Nanobody mutations against UPF0342 protein SSU05_1260

The target is UPF0342 protein SSU05_1260 from Streptococcus suis: MSTNIYDIANELERAIRNLPEYKAVEAVKVSVEGNSEAKEILESYISFQKEIQSKLQAGEIPTEADQKKMLDFNKKVQGNPLLTEYFSKQQQLGTYVADLERIIFKPLNELL

The starting nanobody, numbered sequentially rather than by an antibody scheme: QVQLVESGGGLVQPGGSLRLSCAASGRFLFSYMINWVRQPPGKGLEWVSGIGGFGFYQTYADSVEGRFTIIRDNDKKMVYLQMTSLKTEDTAVYYCAKGKNPKTTAPEGYEGQGTQVTVSS

The two are predicted to dock like this:
Amino acid sequence: MSTNIYDIANELERAIRNLPEYKAVEAVKVSVEGNSEAKEILESYISFQKEIQSKLQAGEIPTEADQKKMLDFNKKVQGNPLLTEYFSKQQQLGTYVADLERIIFKPLNELL
Amino acid sequence: QVQLVESGGGLVQPGGSLRLSCAASGRFLFSYMINWVRQPPGKGLEWVSGIGGFGFYQTYADSVEGRFTIIRDNDKKMVYLQMTSLKTEDTAVYYCAKGKNPKTTAPEGYEGQGTQVTVSS
């Protein structure tokens, strides 16, 4: 059963973990976690994004205070070199993963 | 092949709000970067906002920052553009499209019909 489709899927998962792009995200994430300022900004930013998503899903409109917080967080993130690198590396990994997803889903798309 | 369908446009007064929706038909990939662009009357396309493949990083054109919010809901296969404090210069047809980098990539082909936003008193 060396060509079992689930074994191949597990091989792909391991290969993704070994991508330079994946390792770059891992390395920057460690640096962010070791920098209290960057870590605090990132955690607050993610928490705020979830709050806004919940408001929008509930049909609420962001308030002026919400909009100001978005601007403030965007400034904090863009002013922090570790966080800008973190999001840049995540975006690069995302591009690579999108290519893999396209390949994987090609057979299903052909059946439509 | 994902297709993106825009909706939610309409006529609104200055200072008003609208929420645009970008619905994926077929399979919506978590990793796609999604952009909103707009075409004002008689003008070319201009980039408005983008959201990264993981949904954590949003970018905005200077003209809309603070007024527009881009949100991604992968469970519903949706990207939204919540517009507030609308101005007459926001009048345009709005399109969503996948892309690699919301600020530096030339717009890829836009396949949807777009959704008309008209801001007028």

Every structure and outcome here is a computed prediction, and none comes from a bench measurement.

Trial 1. The binder gets aspartate in place of Tyr32, leucine in place of Phe56 and aspartate in place of Asn101. Interaction with the target is predicted to stay just as poor. Neither the starting design nor this variant settles into a reliable position, so there are no contacts to compare. The start remains the incumbent, meaning the best design so far.

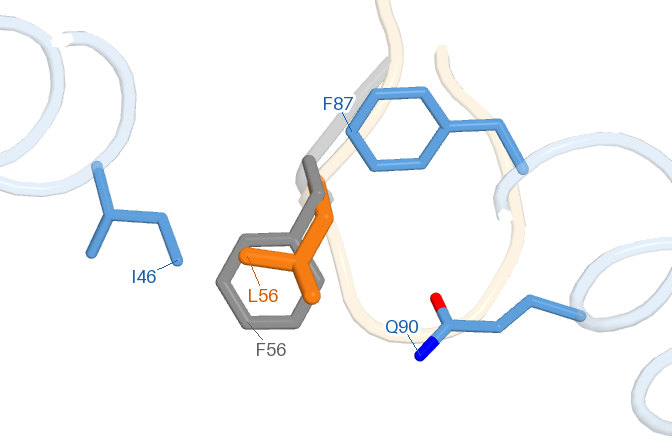
Leucine (orange) in place of binder Phe56 (gray), with target Ile46, Phe87 and Gln90 in blue. Each close-up shows one of several predicted models, with close polar atoms joined by dashes; the text goes by what most predictions agree on, which may be fewer bonds.

Trial 2. With tyrosine in place of Ser31, threonine in place of Phe54 and isoleucine in place of Phe56, predicted affinity stays about the same. The binder's placement is still uncertain, which leaves little basis for judging any of these side chains. The mutations are dropped.

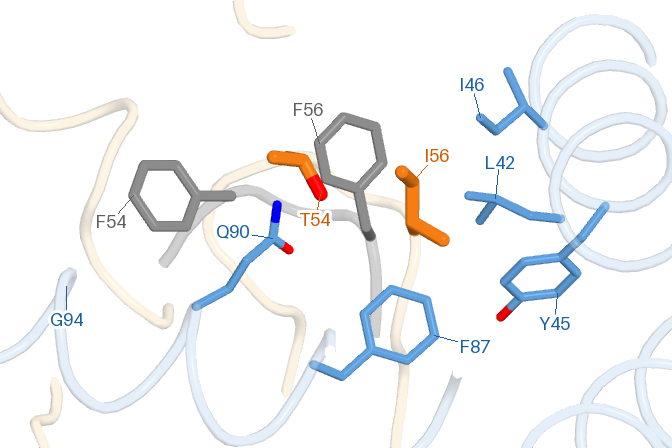
Isoleucine in place of binder Phe56 and threonine in place of Phe54, with target Tyr45, Ile46, Phe87 and Gln90.

Trial 3. The variant with serine in place of Arg27 and threonine in place of Met33 shows equally poor modelled binding. Trading these long side chains for short polar ones yields no dependable docking arrangement, and the incumbent stays.

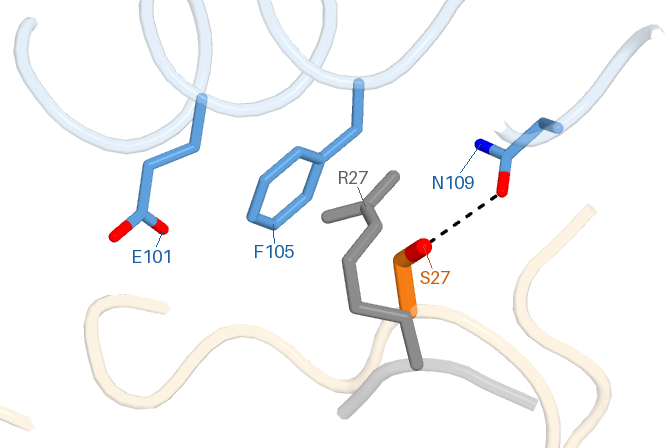
Serine in place of binder Arg27, with target Glu101, Phe105 and Asn109.

Trial 4. Putting proline in place of Phe28, phenylalanine in place of Gly53 and threonine in place of Gln58 is expected to make binding tighter. The binder now has a defined position. Its Phe53 lies against target Gly94, its Thr58 hydrogen bonds to target Gln49, and its Pro28 grazes target Glu101. A helical glycine leaves room for a ring to approach the backbone, so Phe53 plausibly fills a shallow hollow, though no mutation can be credited separately. All three pass into the new incumbent.

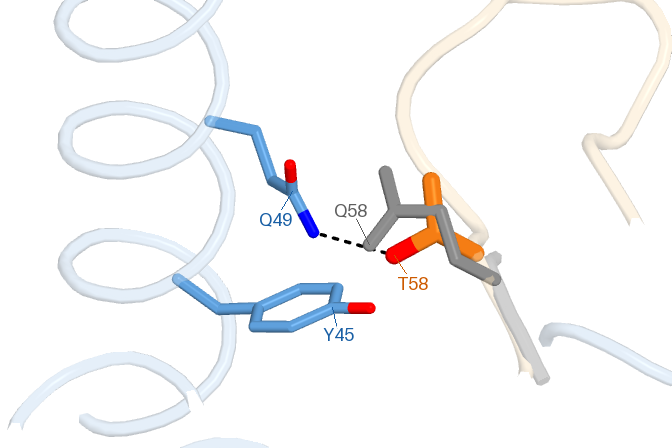
Threonine in place of binder Gln58, with target Tyr45 and Gln49.

Trial 5. Isoleucine in place of Pro28, leucine in place of Phe56 and phenylalanine in place of Tyr57 are flagged for a predicted affinity loss. Binder Ile28 only brushes target Phe105. Binder Leu56 still meets target Ile46 but gives up the old ring's contact with target Lys50. Binder Phe57 keeps target Phe87 and trades target Gln91 for Tyr45, Val77 and Tyr86. Despite gains around binder residues 27 to 31, hydrogen bonds disappear from binder Thr58 to target Gln49 and from binder Arg19 to the backbone of target Leu56. Those losses may outweigh the added packing. The incumbent stays.

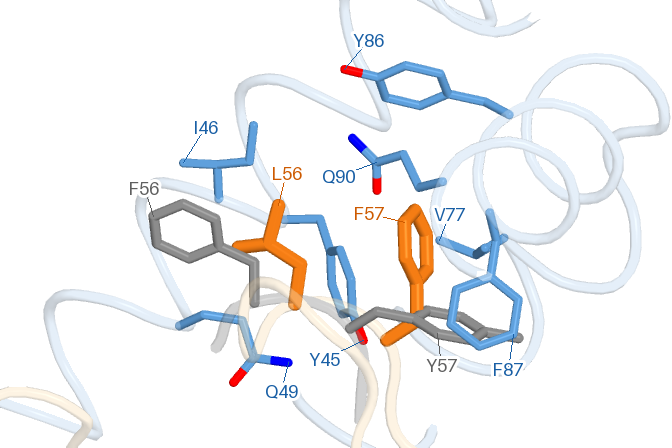
Phenylalanine in place of binder Tyr57 and leucine in place of Phe56, with target Tyr45, Ile46, Val77 and Phe87.

Trial 6. Think of histidine in place of both Met33 and Phe53 as roughly neutral for predicted binding. Binder His33 rests on target Gln91 as methionine does, and adds hydrogen bonding to it. Binder His53 still covers target Gly94 and also bonds to the backbone of target Gln90, suggesting that a polar ring can serve here too. Losses elsewhere, including binder Tyr57 against target Gln91 and binder Ile71 against target Gln53, may cancel the gains. Neither histidine is kept.

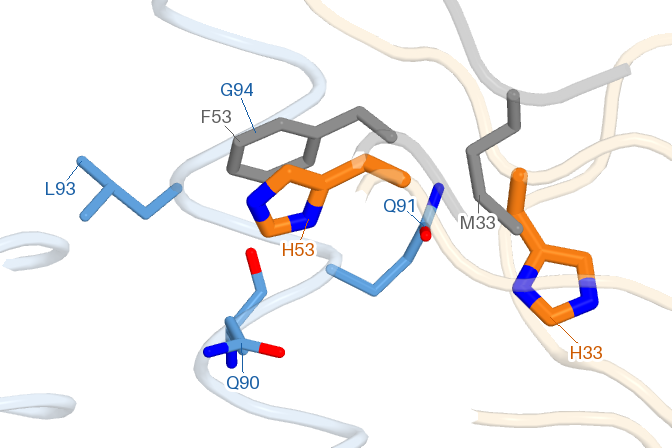
Histidine in place of binder Phe53 and Met33, with target Gln90, Gln91 and Gly94.

Trial 7. With asparagine in place of Phe54, phenylalanine in place of Tyr57 and glutamine in place of Thr58, interaction is predicted to be disfavoured. The binder no longer docks reliably. In the incumbent, Phe54 lies on target Gln90, Tyr57 on target Phe87 and Gln91, and Thr58 bonds to target Gln49. Disturbing them together probably removes too much support, and the variant is discarded.

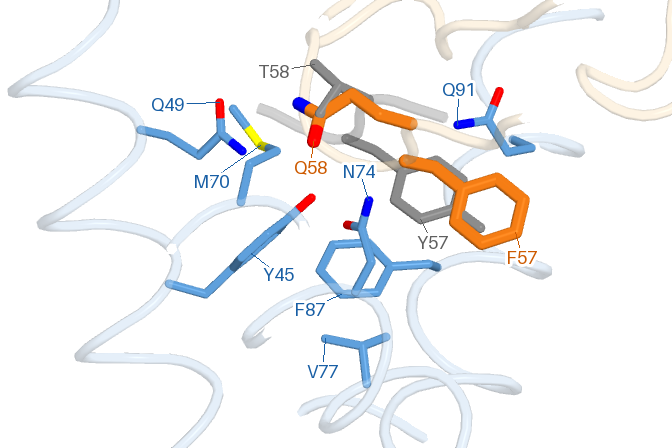
Glutamine in place of binder Thr58 and phenylalanine in place of Tyr57, with target Tyr45, Gln49, Phe87 and Gln91.

Trial 8. For asparagine in place of Ser31, leucine in place of Phe53 and asparagine in place of Phe54, predicted affinity goes down. Placement again becomes uncertain. The mutations remove the serine that bonds to target Glu101 and the rings covering target Gly94 and Gln90. Binder Asn54 is shared with the previous trial, which hints that the ring there matters without proving it. The incumbent stays.

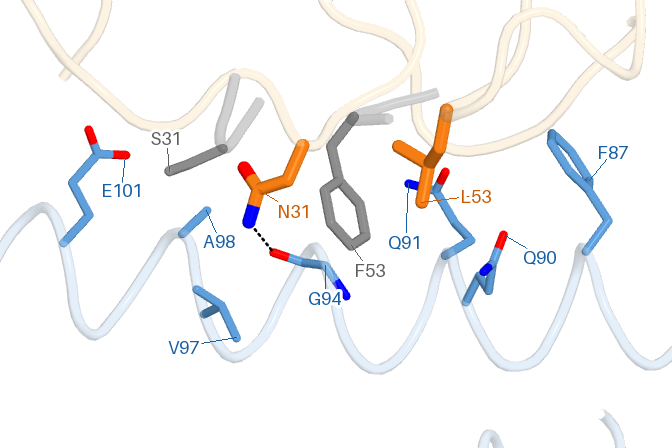
Leucine in place of binder Phe53 and asparagine in place of Ser31, with target Gln90, Gly94 and Glu101.

Trial 9. The variant with phenylalanine in place of Pro28 and alanine in place of both Met33 and Gly52 shows essentially unchanged modelled binding. Binder Phe28 spreads over target Glu101, Arg102, Phe105 and Asn109, far beyond proline's reach, while both alanines only skim target Gln91. Meanwhile binder Phe56 loses its backbone hydrogen bond to target Gln49 and its contact with target Lys50. Packing at one end of the interface seems to be offset at the other, and nothing is carried forward.

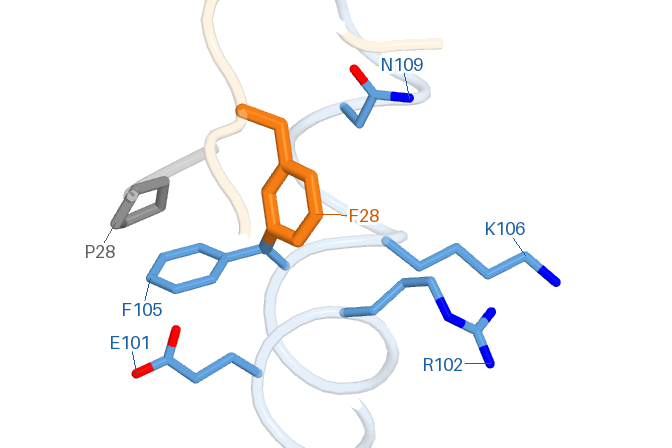
Phenylalanine in place of binder Pro28, the old binder overlaid on the new pose, with target Glu101, Arg102, Phe105 and Asn109.

Trial 10. Introducing alanine in place of Met33, isoleucine in place of Phe56 and glycine in place of Pro107 is expected to tighten binding. Where binder Phe56 leans on target Ile46 and Lys50, Ile56 nestles among target Tyr45, Ile46, Gln49 and Phe87 and adds a backbone hydrogen bond to that tyrosine. A compact, branched side chain may fit this largely hydrophobic patch better. Binder Ala33 hardly reaches target Gln91, which now bonds to the backbone of binder Phe53. Binder position 107 makes no lasting contact either way, though an indirect effect is possible. This variant becomes the incumbent.

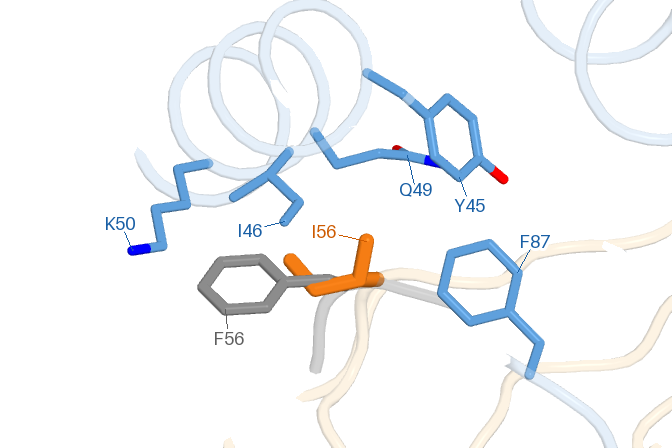
Isoleucine in place of binder Phe56, with target Tyr45, Ile46, Gln49, Lys50 and Phe87.

Trial 11. Threonine in place of Arg27, tyrosine in place of Pro28 and threonine in place of Pro102 are flagged for a slight predicted affinity gain. Binder Thr27 exchanges arginine's contact with target Phe105 for a hydrogen bond to target Asn109. Like the prolines they replace, Tyr28 grazes target Glu101 and Thr102 rests on target Gln91. The benefit may lie farther away, where the backbones of binder Ile70 and Arg72 gain bonds to target Gln53 and Gln57, respectively. All three mutations are kept.

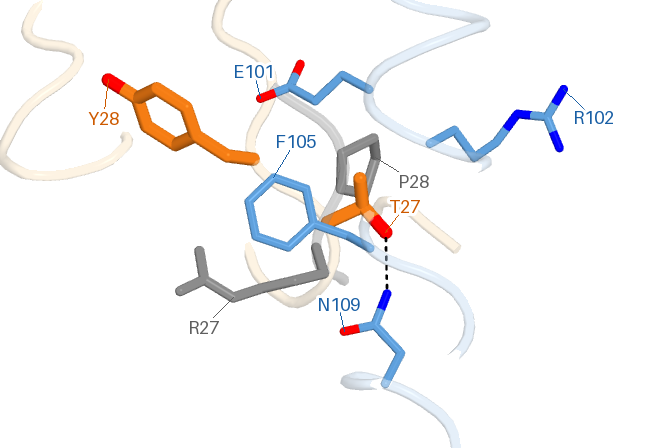
Threonine in place of binder Arg27 and tyrosine in place of Pro28, with target Glu101, Phe105 and Asn109.

Trial 12. Think of arginine in place of Tyr28 and tyrosine in place of Ile56 as a downgrade to predicted binding. Binder Arg28 turns a glancing contact with target Glu101 into a salt bridge. Binder Tyr56, however, lies against target Gln49 and Lys50 and loses isoleucine's hold on target Tyr45 and Ile46. Backbone bonds from binder Ile70 and Arg72 to target Gln53 also go. The ring may be too bulky to sit as isoleucine does, at a cost the salt bridge does not cover. The incumbent stays.

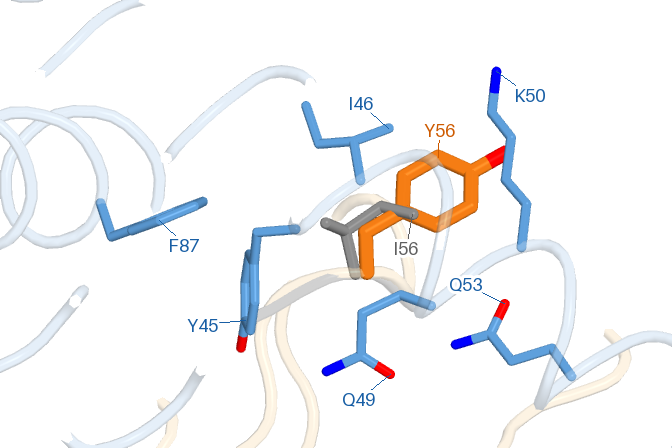
Tyrosine in place of binder Ile56, with target Tyr45, Ile46, Gln49 and Lys50.

Trial 13. With asparagine in place of Thr27, isoleucine in place of Thr58 and asparagine in place of Lys103, interaction is predicted to be strongly disfavoured. Binder Ile58 keeps the backbone bond to target Tyr45 but has no hydroxyl to offer target Gln49, which also loses its contacts with binder Ile56. Binder Asn27 touches target Asn109 without threonine's hydrogen bond, and binder Glu65 loses its bond to target Asn74. Binder position 103 has no steady contact before or after. Disruption around target Gln49 is a likely cause, although the trial does not isolate it. The variant is dropped.

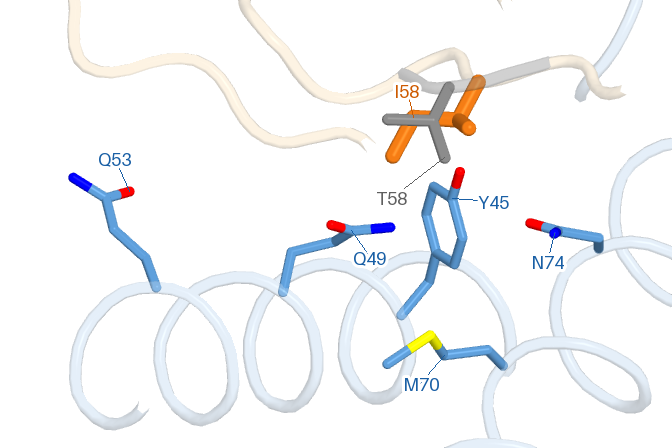
Isoleucine in place of binder Thr58, with target Tyr45, Gln49 and Asn74.

Trial 14. For aspartate in place of Tyr32, threonine in place of Ala33 and methionine in place of Thr102, predicted affinity stays about level. Binder Thr33 engages target Gln91 more fully than alanine, with packing and a hydrogen bond. In exchange, packing fades to a light touch between binder position 32 and target Ala98, and between binder position 102 and target Gln91. These effects appear to balance, and the incumbent stays.

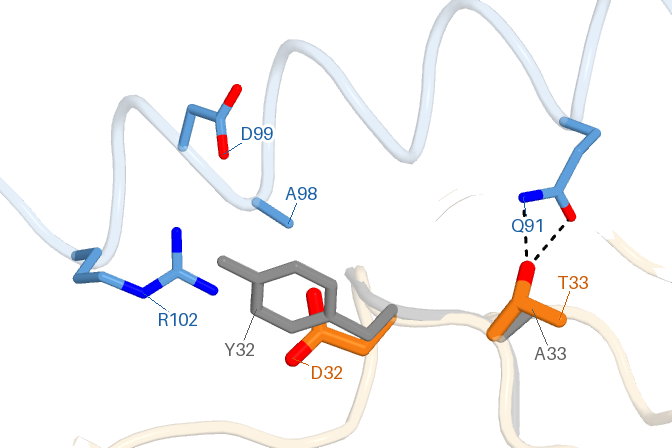
Aspartate in place of binder Tyr32 and threonine in place of Ala33, with target Gln91, Ala98, Asp99 and Arg102.

Trial 15. The variant with arginine in place of Thr27 and glycine in place of Ser31 shows slightly improved modelled binding. The restored Arg27 both lies on target Phe105 and bonds to target Asn109. Binder Gly31 gives up serine's packing against target Val97 and Ala98, but its backbone bonds to target Gln91 and to the backbone of target Thr95. Glycine's small size and flexibility may let the loop settle against the helix. Binder Ile56 also regains target Phe87, while some backbone bonds elsewhere are lost. Both mutations join the incumbent.

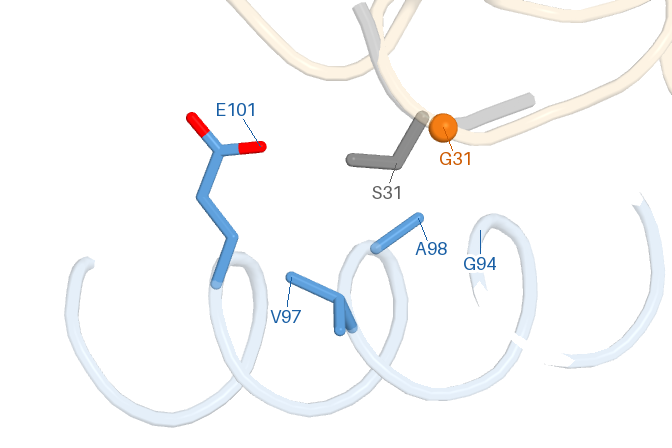
Glycine in place of binder Ser31, with target Gly94, Val97, Ala98 and Glu101.

Trial 16. Putting proline in place of Tyr28, serine in place of Ala33 and glycine in place of Lys103 is expected to weaken binding. Binder Pro28 meets target Phe105, whereas the tyrosine has no stable partner, and binder position 103 stays uninvolved. But binder Ser33 makes less contact with target Gln91, binder Gly31 loses its backbone bonds, and binder Phe53 leaves target Gln90. The loop may be reseating unfavourably, although proline at 28 is tolerated in earlier incumbents. The mutations are dropped.

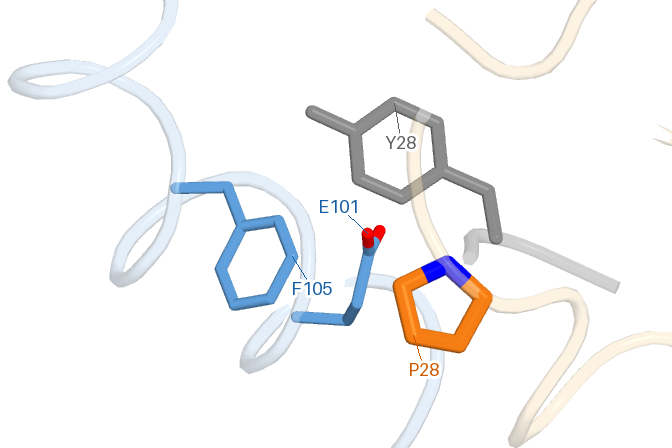
Proline in place of binder Tyr28, the old binder overlaid on the new pose, with target Glu101 and Phe105.

The best design overall comes from trial 15, with a confidently modelled interface and far better predicted binding than the start. It differs from the start by Tyr28, Gly31, Ala33, Phe53, Ile56, Thr58, Thr102 and Gly107.

Its sequence is: QVQLVESGGGLVQPGGSLRLSCAASGRYLFGYAINWVRQPPGKGLEWVSGIGFFGIYTTYADSVEGRFTIIRDNDKKMVYLQMTSLKTEDTAVYYCAKGKNTKTTAGEGYEGQGTQVTVSS

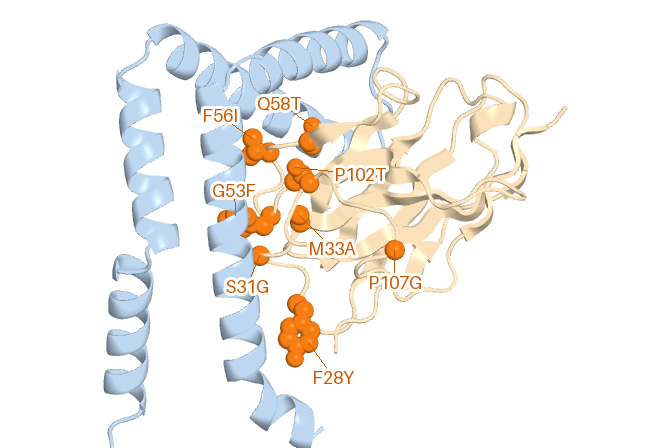
The whole final complex, with the target pale blue, the binder pale orange and side chains that differ from the start as orange spheres.

For this target, the predictions favour an interface built around binder residues 53 to 58. That means rings at 53 and 54 over target Gly94 and Gln90, isoleucine at 56 against target Tyr45, Ile46 and Phe87, tyrosine at 57 beside it, and threonine at 58 to hydrogen bond with target Gln49. Because the mutations come in groups, each preference is an inference.

Around that core, the predictions favour arginine at binder position 27 for target Phe105 and Asn109, and glycine at 31 for backbone hydrogen bonding. Alanine suffices at 33, and extra contacts at 28 bring no evident reward. The binder's framework also takes part, with Arg19, Thr69, Ile71 and Gln82 gathered around target Leu56 and the loop after it.

The changes to avoid in the binder are those that accompany weaker predicted binding: isoleucine or glutamine at 58, asparagine at 54, tyrosine or leucine at 56, and phenylalanine at 57. In particular, be wary of gaining contacts at the rim while losing those with target Gln49.